# Antibody mutations against a DUF4880 domain-containing protein

The target is a DUF4880 domain-containing protein from Pseudomonadota, or possibly one domain of it: MTGSGQDNGAGEGAQNTPKDDAVWQIALDWVMRQHEQPLDADGVADLRTWLDAASAHREAYEQALQVWRLTGAKPSSAD

The starting binder is an antibody Fv: VH: QVQLVQSGAEVKKPGASVKVSCKASGYTFIDAYMHWVRQAPGQGLEWMGYISPKYGKAKYNEKFRGKATMTSDTSASTAYMELSSLRSDDTAVYYCARNEELNMAMDYWGQGTTVTVSS VL: DIVMTQSPSTLSASVGDRVTITCKASQDVKKFLAWYQQKPGKAPKLLISDASKLQSGVPSRFSGSGSGTEFTLTISSLQPDDFATYFCQQEHKDPLTFGQGTKLEIK

Here is the predicted structure of the unmutated complex.
């Protein structure tokens, strides 16, 4: 996987703070919702609101999108 | 650079169907929804719904559920809208339009396809 | 459905005038409102999204304001190219809905 700044090769799970984990799960949920069905207007509005609430939210969302693009499949938890 | 080119004008009789195409270029086709908007003669704009080419799924304004069918062909970067059981009050200009990323404002529009339904 | 009501329906003005077009939503649409310009025989052109975000290539004499249920489009000094019909559109809830339009005519 392309990792951001730390990873000239490291995997996506390098961030392990409890707050980062919660934000990451919400970002994954958004990406998975979009891939299972299109968002309606209030879904798009809610996503934008969440992304605008913190730079960390937008960063996590961008990372979740990147994971989806590289794998060609939905990002999975470590089930 | 972004361009949406629609199929030509159609004249149909009541009861027929019509399929309008919208060929996209200048962007990654699956990255945006494709909306359809109609405008009856001398009237305002009415949103009909959209298709997500990425997922191959459409969402409809309930007014047009069962009347309109929206599909896409990602290999051709083309969206389609089929109208069934045409009536004279389906006479309108039909536009395709794409939305901005994370926004339901429509930043690029096709030139419109006039569909005329007359006996 | 969220009903979008524009006023006035028709506006007569001269080149150089400042004009204001109002759009009222029947429900709170927050900032999620777009403005379009349409000339006869042409597709609509997006001017403003998110109530006030001016689109690239749109002249700075156009501005938008408002939130919630009341919004305005302002043209600070009319030019000959600005005589057209203007529509607002709420971006907040399906079905997406447009105002009935405001025709801006030369006086």
């Amino acid at each position: 996987m392309t990792g951001s700044g730390q990873d000239n090769g490291a995997g996506e799970g390098a961030q392990n703070t409890p707050k980062d984990d919660a934000v990451w799960q919400i970002a994954l949920d958004w990406v998975m919702r979009q891939h299972e069905q299109p968002l309606d207007a209030d879904g798009v509005a809610d996503l934008r609101t969440w992304l605008d609430a913190a730079s960390a939210h937008r960063e996590a969302y961008e990372q979740a999108l990147q994971v989806w693009r590289l794998t060609g499949a939905k990002p999975s938890s470590a089930d | 650079q972004v361009q949406l080119v629609q199929s030509g004008a159609e004249v149909k009789k009541p009861g027929a169907s019509v399929k309008v195409s919208c060929k996209a270029s200048g962007y990654t086709f699956i990255d945006a929804y494709m909306h359809w908007v109609r405008q009856a003669p001398g009237q305002g704009l009415e949103w009909m719904g959209y298709i997500s080419p990425k997922y191959g799924k459409a969402k409809y304004n309930e007014k047009f559920r069962g009347k309109a069918t929206m599909t896409s062909d990602t290999s051709a970067s083309t969206a389609y809208m089929e109208l069934s059981s045409l009536r004279s009050d389906d006479t309108a200009v039909y536009y395709c339009a794409r939305n901005e990323e994370l926004n339901m404002a429509m930043d690029y529009w096709g030139q419109g396809t006039t569909v005329t339904v007359s006996s | 459905d969220i009903v979008m009501t524009q006023s006035p329906s028709t506006l007569s003005a001269s080149v150089g005038d400042r004009v204001t077009i109002t759009c009222k939503a029947s429900q709170d649409v927050k900032k999620f409102l777009a403005w379009y310009q349409q000339k006869p025989g042409k597709a609509p052109k997006l001017l403003i999204s998110d109530a006030s975000k001016l689109q690239s290539g749109v002249p700075s004499r156009f501005s938008g304001s408002g939130s919630g249920t009341e919004f305005t489009l302002t043209i600070s000094s009319l030019q000959p190219d600005d005589f057209a019909t203007y529509f607002c559109q709420q971006e907040h809830k399906d079905p997406l809905t447009f105002g009935q339009g405001t025709k801006l005519e030369i006086k």

The site comprises the target's Q37–D40 loop and the helices on either side. The heavy chain covers the loop and reaches target V44 and L47, while the light chain meets target D42, A45, R48 and D52. Numbering is sequential along each chain. All structures and outcomes here are computed rather than measured, and real binding may differ. Each step is compared with the parent, the best design so far.

## 1. Heavy-chain Y55W

Would the binder bind better or worse after heavy-chain Y55W?

Neither; predicted binding is similar, and the parent stays. In CDR-H2, tyrosine hydrogen-bonds to the backbone of target Q34 and H35 and also touches Q37 and P38. Tryptophan keeps the Q34 bond and rests against Q34 and H35, which apparently suffices, although heavy-chain K54 loses its bond to target H35.

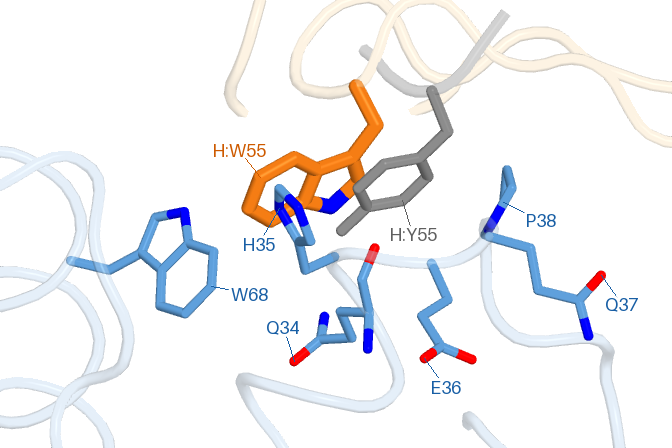
Heavy-chain Y55W is shown by target Q34–P38, with the old side chain gray, the new one orange and target residues blue. Only one of the repeated predictions is pictured each time, with dashes for its possible hydrogen bonds; some don't hold up in repeat predictions, and the text doesn't count them.

## 2. Heavy-chain L102M

Does heavy-chain L102M gain or lose affinity compared with the parent?

Neither; modelled affinity is conserved, and leucine stays. Both residues touch target L47 from CDR-H3 and hydrogen-bond to target R48 through their backbone. Methionine also leans on R48 and seems a comparable hydrophobic fit.

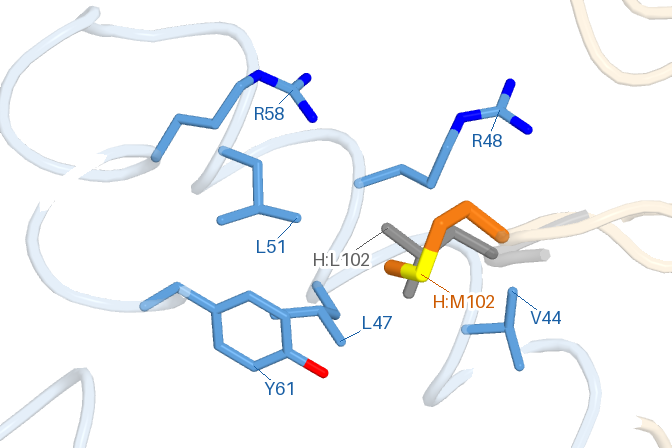
Heavy-chain L102M is shown with target V44, L47, R48 and L51.

## 3. Heavy-chain L102D

Is heavy-chain L102D expected to keep, gain or lose binding?

It is expected to lose binding and is dropped. The variant cannot be placed reliably, so its contacts are unknown. Unlike leucine or methionine, a short, charged aspartate probably makes a poor neighbour for hydrophobic target L47.

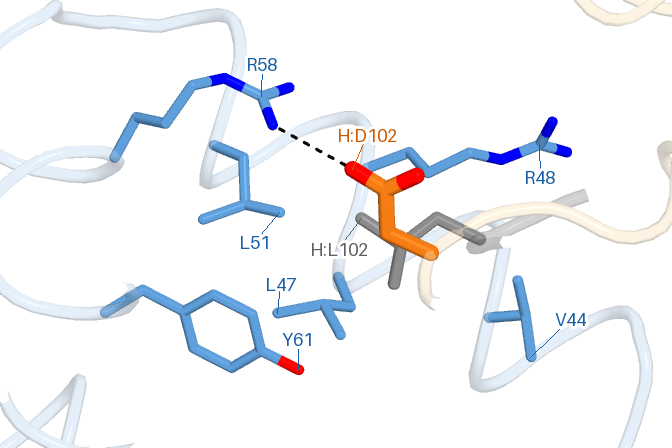
Heavy-chain L102D is shown with target V44, L47, R48 and L51.

## 4. Light-chain D94M

True or false: light-chain D94M weakens binding?

True, according to the prediction, so aspartate stays. This CDR-L3 residue hydrogen-bonds to the backbone of target A41 despite lying against the similarly charged target D40. Methionine's side chain cannot readily replace that bond, a possible explanation, though the variant's placement is uncertain.

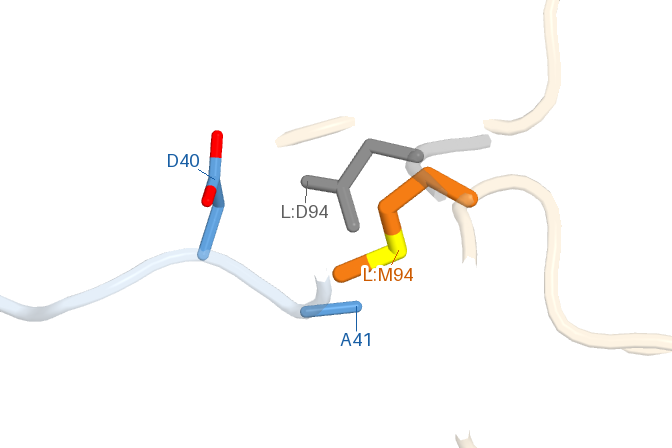
Light-chain D94M is shown with target D40 and A41.

## 5. Light-chain H92K

Relative to the parent, is light-chain H92K a tighter or a looser binder?

It is predicted to be tighter and becomes the parent. Lysine keeps histidine's backbone-to-backbone hydrogen bond with target D42, adds a salt bridge to it and touches target A45. A long, positive side chain plausibly suits this acidic spot. The binder also shifts, losing the heavy-chain K54 bond to target H35 and the heavy-chain Y55 contact with target Q37.

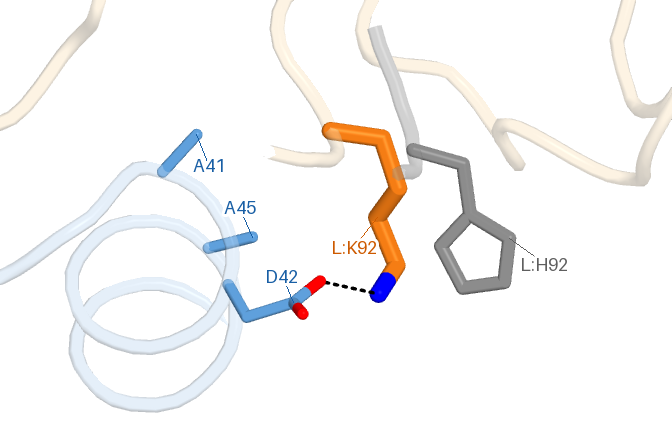
Light-chain H92K is shown with target A41, D42 and A45.

## 6. Heavy-chain S52N

Does heavy-chain S52N make this a weaker binder?

Yes, computed binding is weaker, and serine stays. Both side chains touch target P38 from CDR-H2, but with asparagine, heavy-chain K59 loses contact with that proline. The larger, polar amide may fit poorly against the nonpolar ring.

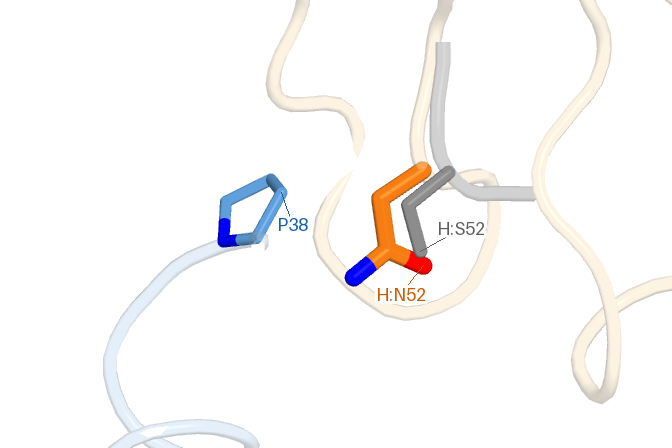
Heavy-chain S52N is shown with target P38.

## 7. Heavy-chain K54W and light-chain E91Y

Would binding be better or worse after heavy-chain K54W with light-chain E91Y?

It is predicted to be far worse, and neither is kept. In the parent, heavy-chain K54 has no stable target contact, and light-chain E91 only grazes target A41. Bulky aromatic rings might disturb these loops, but no dependable arrangement emerges, and neither mutation can be singled out.

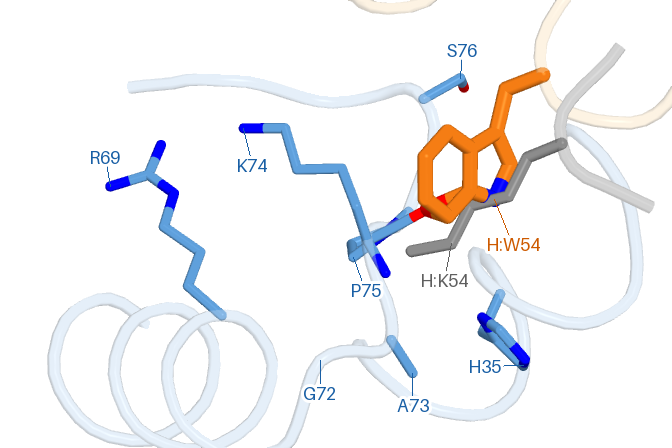
Heavy-chain K54W is shown with target H35, R69 and G72–S76.

## 8. Heavy-chain Y33N and K57T

Does the binder gain or lose affinity with heavy-chain Y33N and K57T together?

Neither; predicted affinity holds, and the parent is unchanged. Both positions go from resting against target P38 to merely brushing it, and the CDR-H1 tyrosine's hydrogen bond to the target L39 backbone disappears. The binder shifts and heavy-chain Y55 settles against target E36–P38, which may compensate.

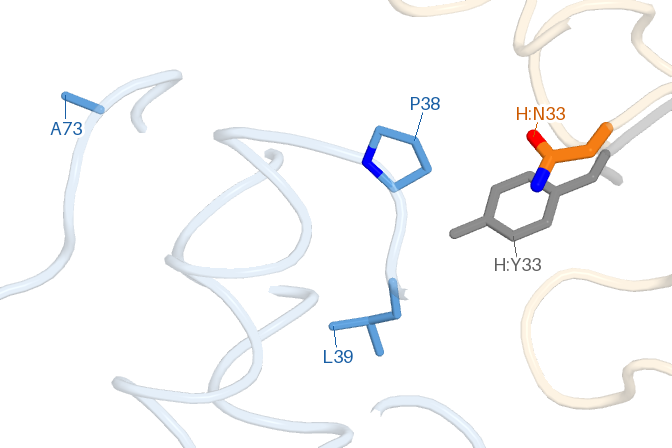
Heavy-chain Y33N is shown with target P38, L39 and A73.

## 9. Heavy-chain N103R

Should we expect heavy-chain N103R to keep, gain or lose binding?

It is expected to keep it, and is not adopted. Asparagine only skims target V44 and R48, whereas arginine lies against R48, bringing positive charges together. Heavy-chain L102 gains contact with target L51, but light-chain K31 loses its salt bridge to target D52. These effects may cancel.

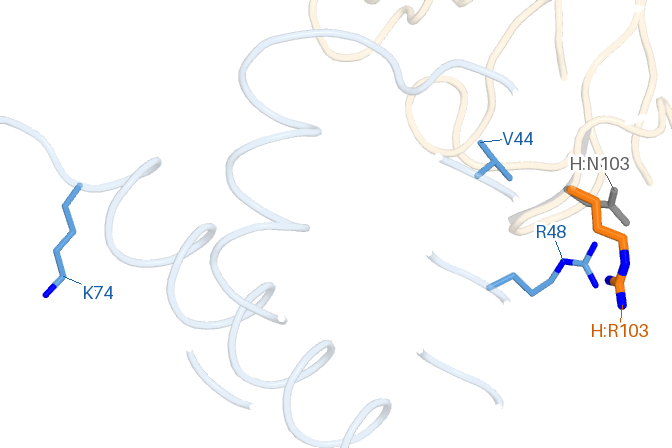
Heavy-chain N103R is shown with target V44, R48 and K74.

## 10. Heavy-chain K57Q and light-chain E91V

True or false: heavy-chain K57Q with light-chain E91V weakens binding?

False; modelled binding strengthens, and both carry forward. Glutamine touches target P38 as lysine does, and valine, like glutamate, hardly reaches target A41, so these contacts do not explain the gain. Heavy-chain Y55 picks up target Q37 and P38, while heavy-chain K59 and M104 lose contact with target P38 and D40, respectively. Neither mutation can take the credit alone.

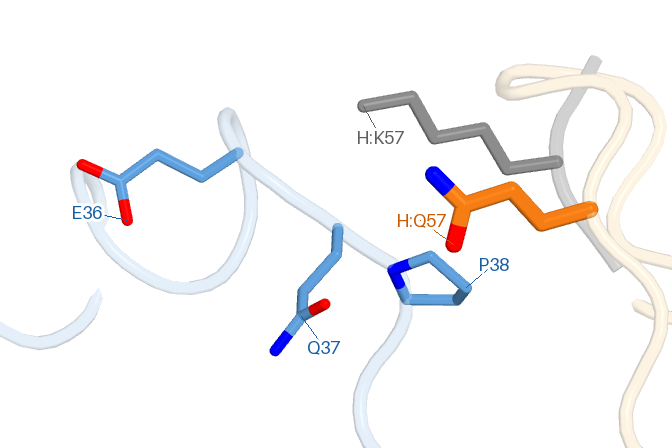
Heavy-chain K57Q is shown with target E36, Q37 and P38.

## 11. Light-chain F32V

Does light-chain F32V bind more tightly or more loosely than the parent?

More loosely, by prediction, so phenylalanine stays. Its ring extends from CDR-L1 to lie against target A45 and R48. Valine makes no lasting contact, probably because it is too short, and the binder shifts, rearranging the heavy-chain contacts around target Q34–P38.

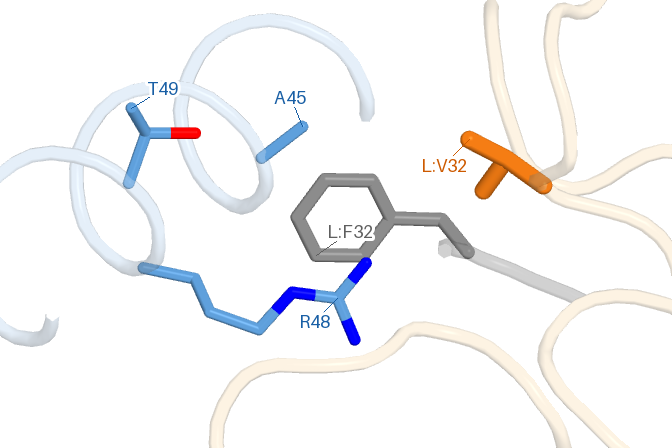
Light-chain F32V is shown with target A45, R48 and T49.

## 12. Heavy-chain K59L and light-chain F32I

Do heavy-chain K59L and light-chain F32I together make a weaker binder?

Yes, predicted binding weakens, and both are dropped. Leucine meets target P38 and D40, where lysine only grazes P38. Isoleucine, however, scarcely reaches target A45 and R48, and light-chain K31 loses its salt bridge to target D52. Losing the ring fits step 11 as an explanation, though the leucine is not tested alone.

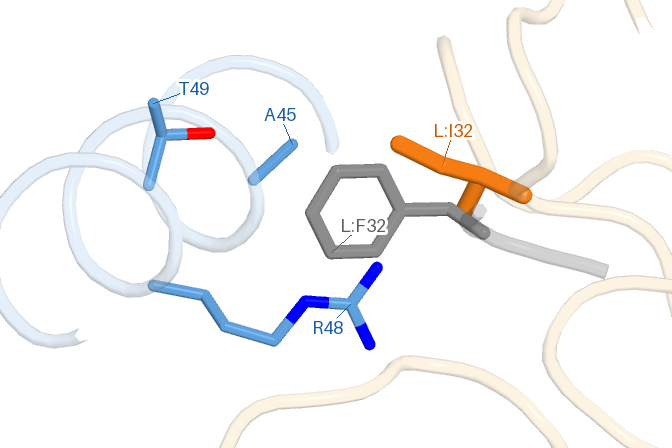
Light-chain F32I is shown with target A45, R48 and T49.

## 13. Heavy-chain S52A

Would the binder bind better or worse after heavy-chain S52A?

Better, as modelled, and this variant becomes the parent. Alanine keeps serine's contact with target P38. Nearby, heavy-chain K59 gains a salt bridge to target D40, and heavy-chain Y33 and Y55 gain contact with target L39 and Q34, respectively. Together with step 6, this suggests that a small, nonpolar side chain best suits the proline.

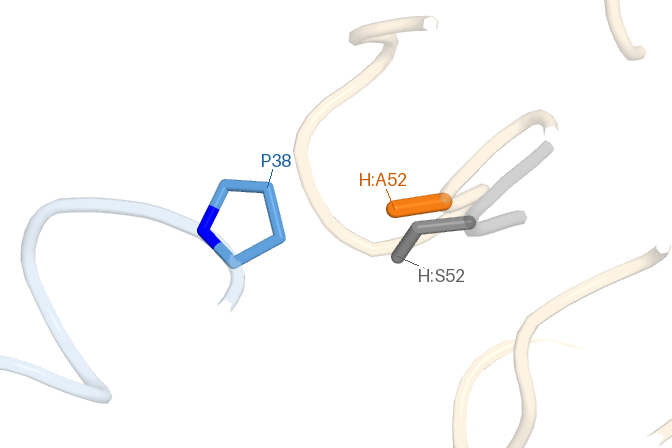
Heavy-chain S52A is shown with target P38.

## 14. Heavy-chain Y55W and light-chain F32R

Is affinity gained or lost with heavy-chain Y55W and light-chain F32R?

Predicted affinity falls sharply, and the parent stays. The binder sits differently, with tryptophan against target V67 and W68 instead of tyrosine's partners in Q34–P38. Arginine finds no stable contact where phenylalanine meets target A45 and R48, perhaps because R48 repels it. The tryptophan alone is neutral in step 1, which casts suspicion on the arginine, although that step has a different parent.

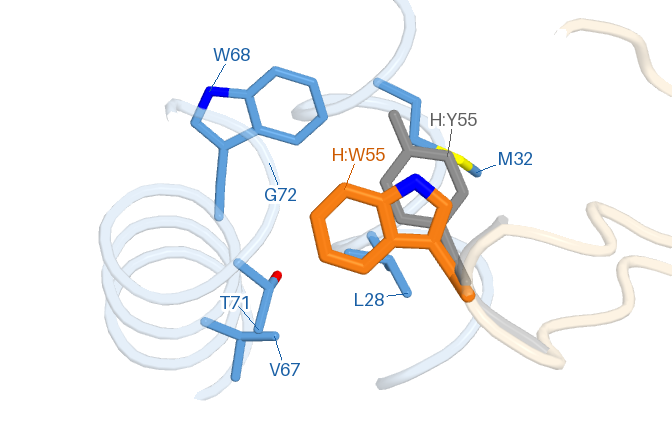
Heavy-chain Y55W is shown with target M32, V67 and W68, with the old binder overlaid on the new pose.

## 15. Heavy-chain K59R

Is heavy-chain K59R expected to keep, gain or lose binding?

It is expected to keep it, and lysine stays. Arginine trades the salt bridge with target D40 for simple contact there and a hydrogen bond to the target P38 backbone. Heavy-chain Y50 gains a bond to the target L39 backbone, while heavy-chain Y33 no longer rests against L39. The exchange appears roughly even.

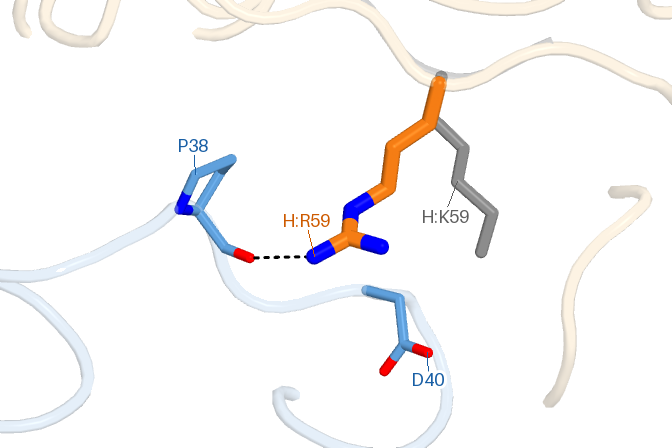
Heavy-chain K59R is shown with target P38 and D40.

## The resulting design

The best design carries heavy-chain S52A and K57Q with light-chain E91V and H92K: VH: QVQLVQSGAEVKKPGASVKVSCKASGYTFIDAYMHWVRQAPGQGLEWMGYIAPKYGQAKYNEKFRGKATMTSDTSASTAYMELSSLRSDDTAVYYCARNEELNMAMDYWGQGTTVTVSS VL: DIVMTQSPSTLSASVGDRVTITCKASQDVKKFLAWYQQKPGKAPKLLISDASKLQSGVPSRFSGSGSGTEFTLTISSLQPDDFATYFCQQVKKDPLTFGQGTKLEIK

It is predicted to bind far better than the start, with moderate confidence in the modelled interface.

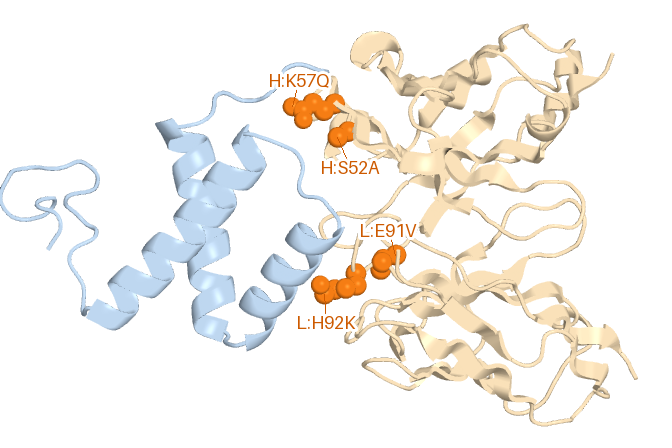
The whole final complex is shown with the target pale blue, the binder pale orange and side chains that differ from the start as orange spheres.

## What this target wants

Around target P38, the predictions favor a small, nonpolar residue at heavy-chain 52, with aromatic heavy-chain Y33 and Y55 alongside, though Y33 can be replaced in combination with heavy-chain K57T. Lysine or arginine serves at heavy-chain 59, near target D40. Uncharged heavy-chain Q57 and light-chain V91 are favored as a pair.

Along the following helix, they favor lysine at light-chain 92 for target D42, aspartate at light-chain 94 for the target A41 backbone, phenylalanine at light-chain 32 for target A45 and R48, and leucine or methionine at heavy-chain 102 for target L47. Light-chain D50 and K31 add salt bridges to target R48 and D52, respectively.

They disfavor aspartate at heavy-chain 102, asparagine at heavy-chain 52, methionine at light-chain 94, bulky aromatics at heavy-chain 54 and light-chain 91 together, and loss of the ring at light-chain 32.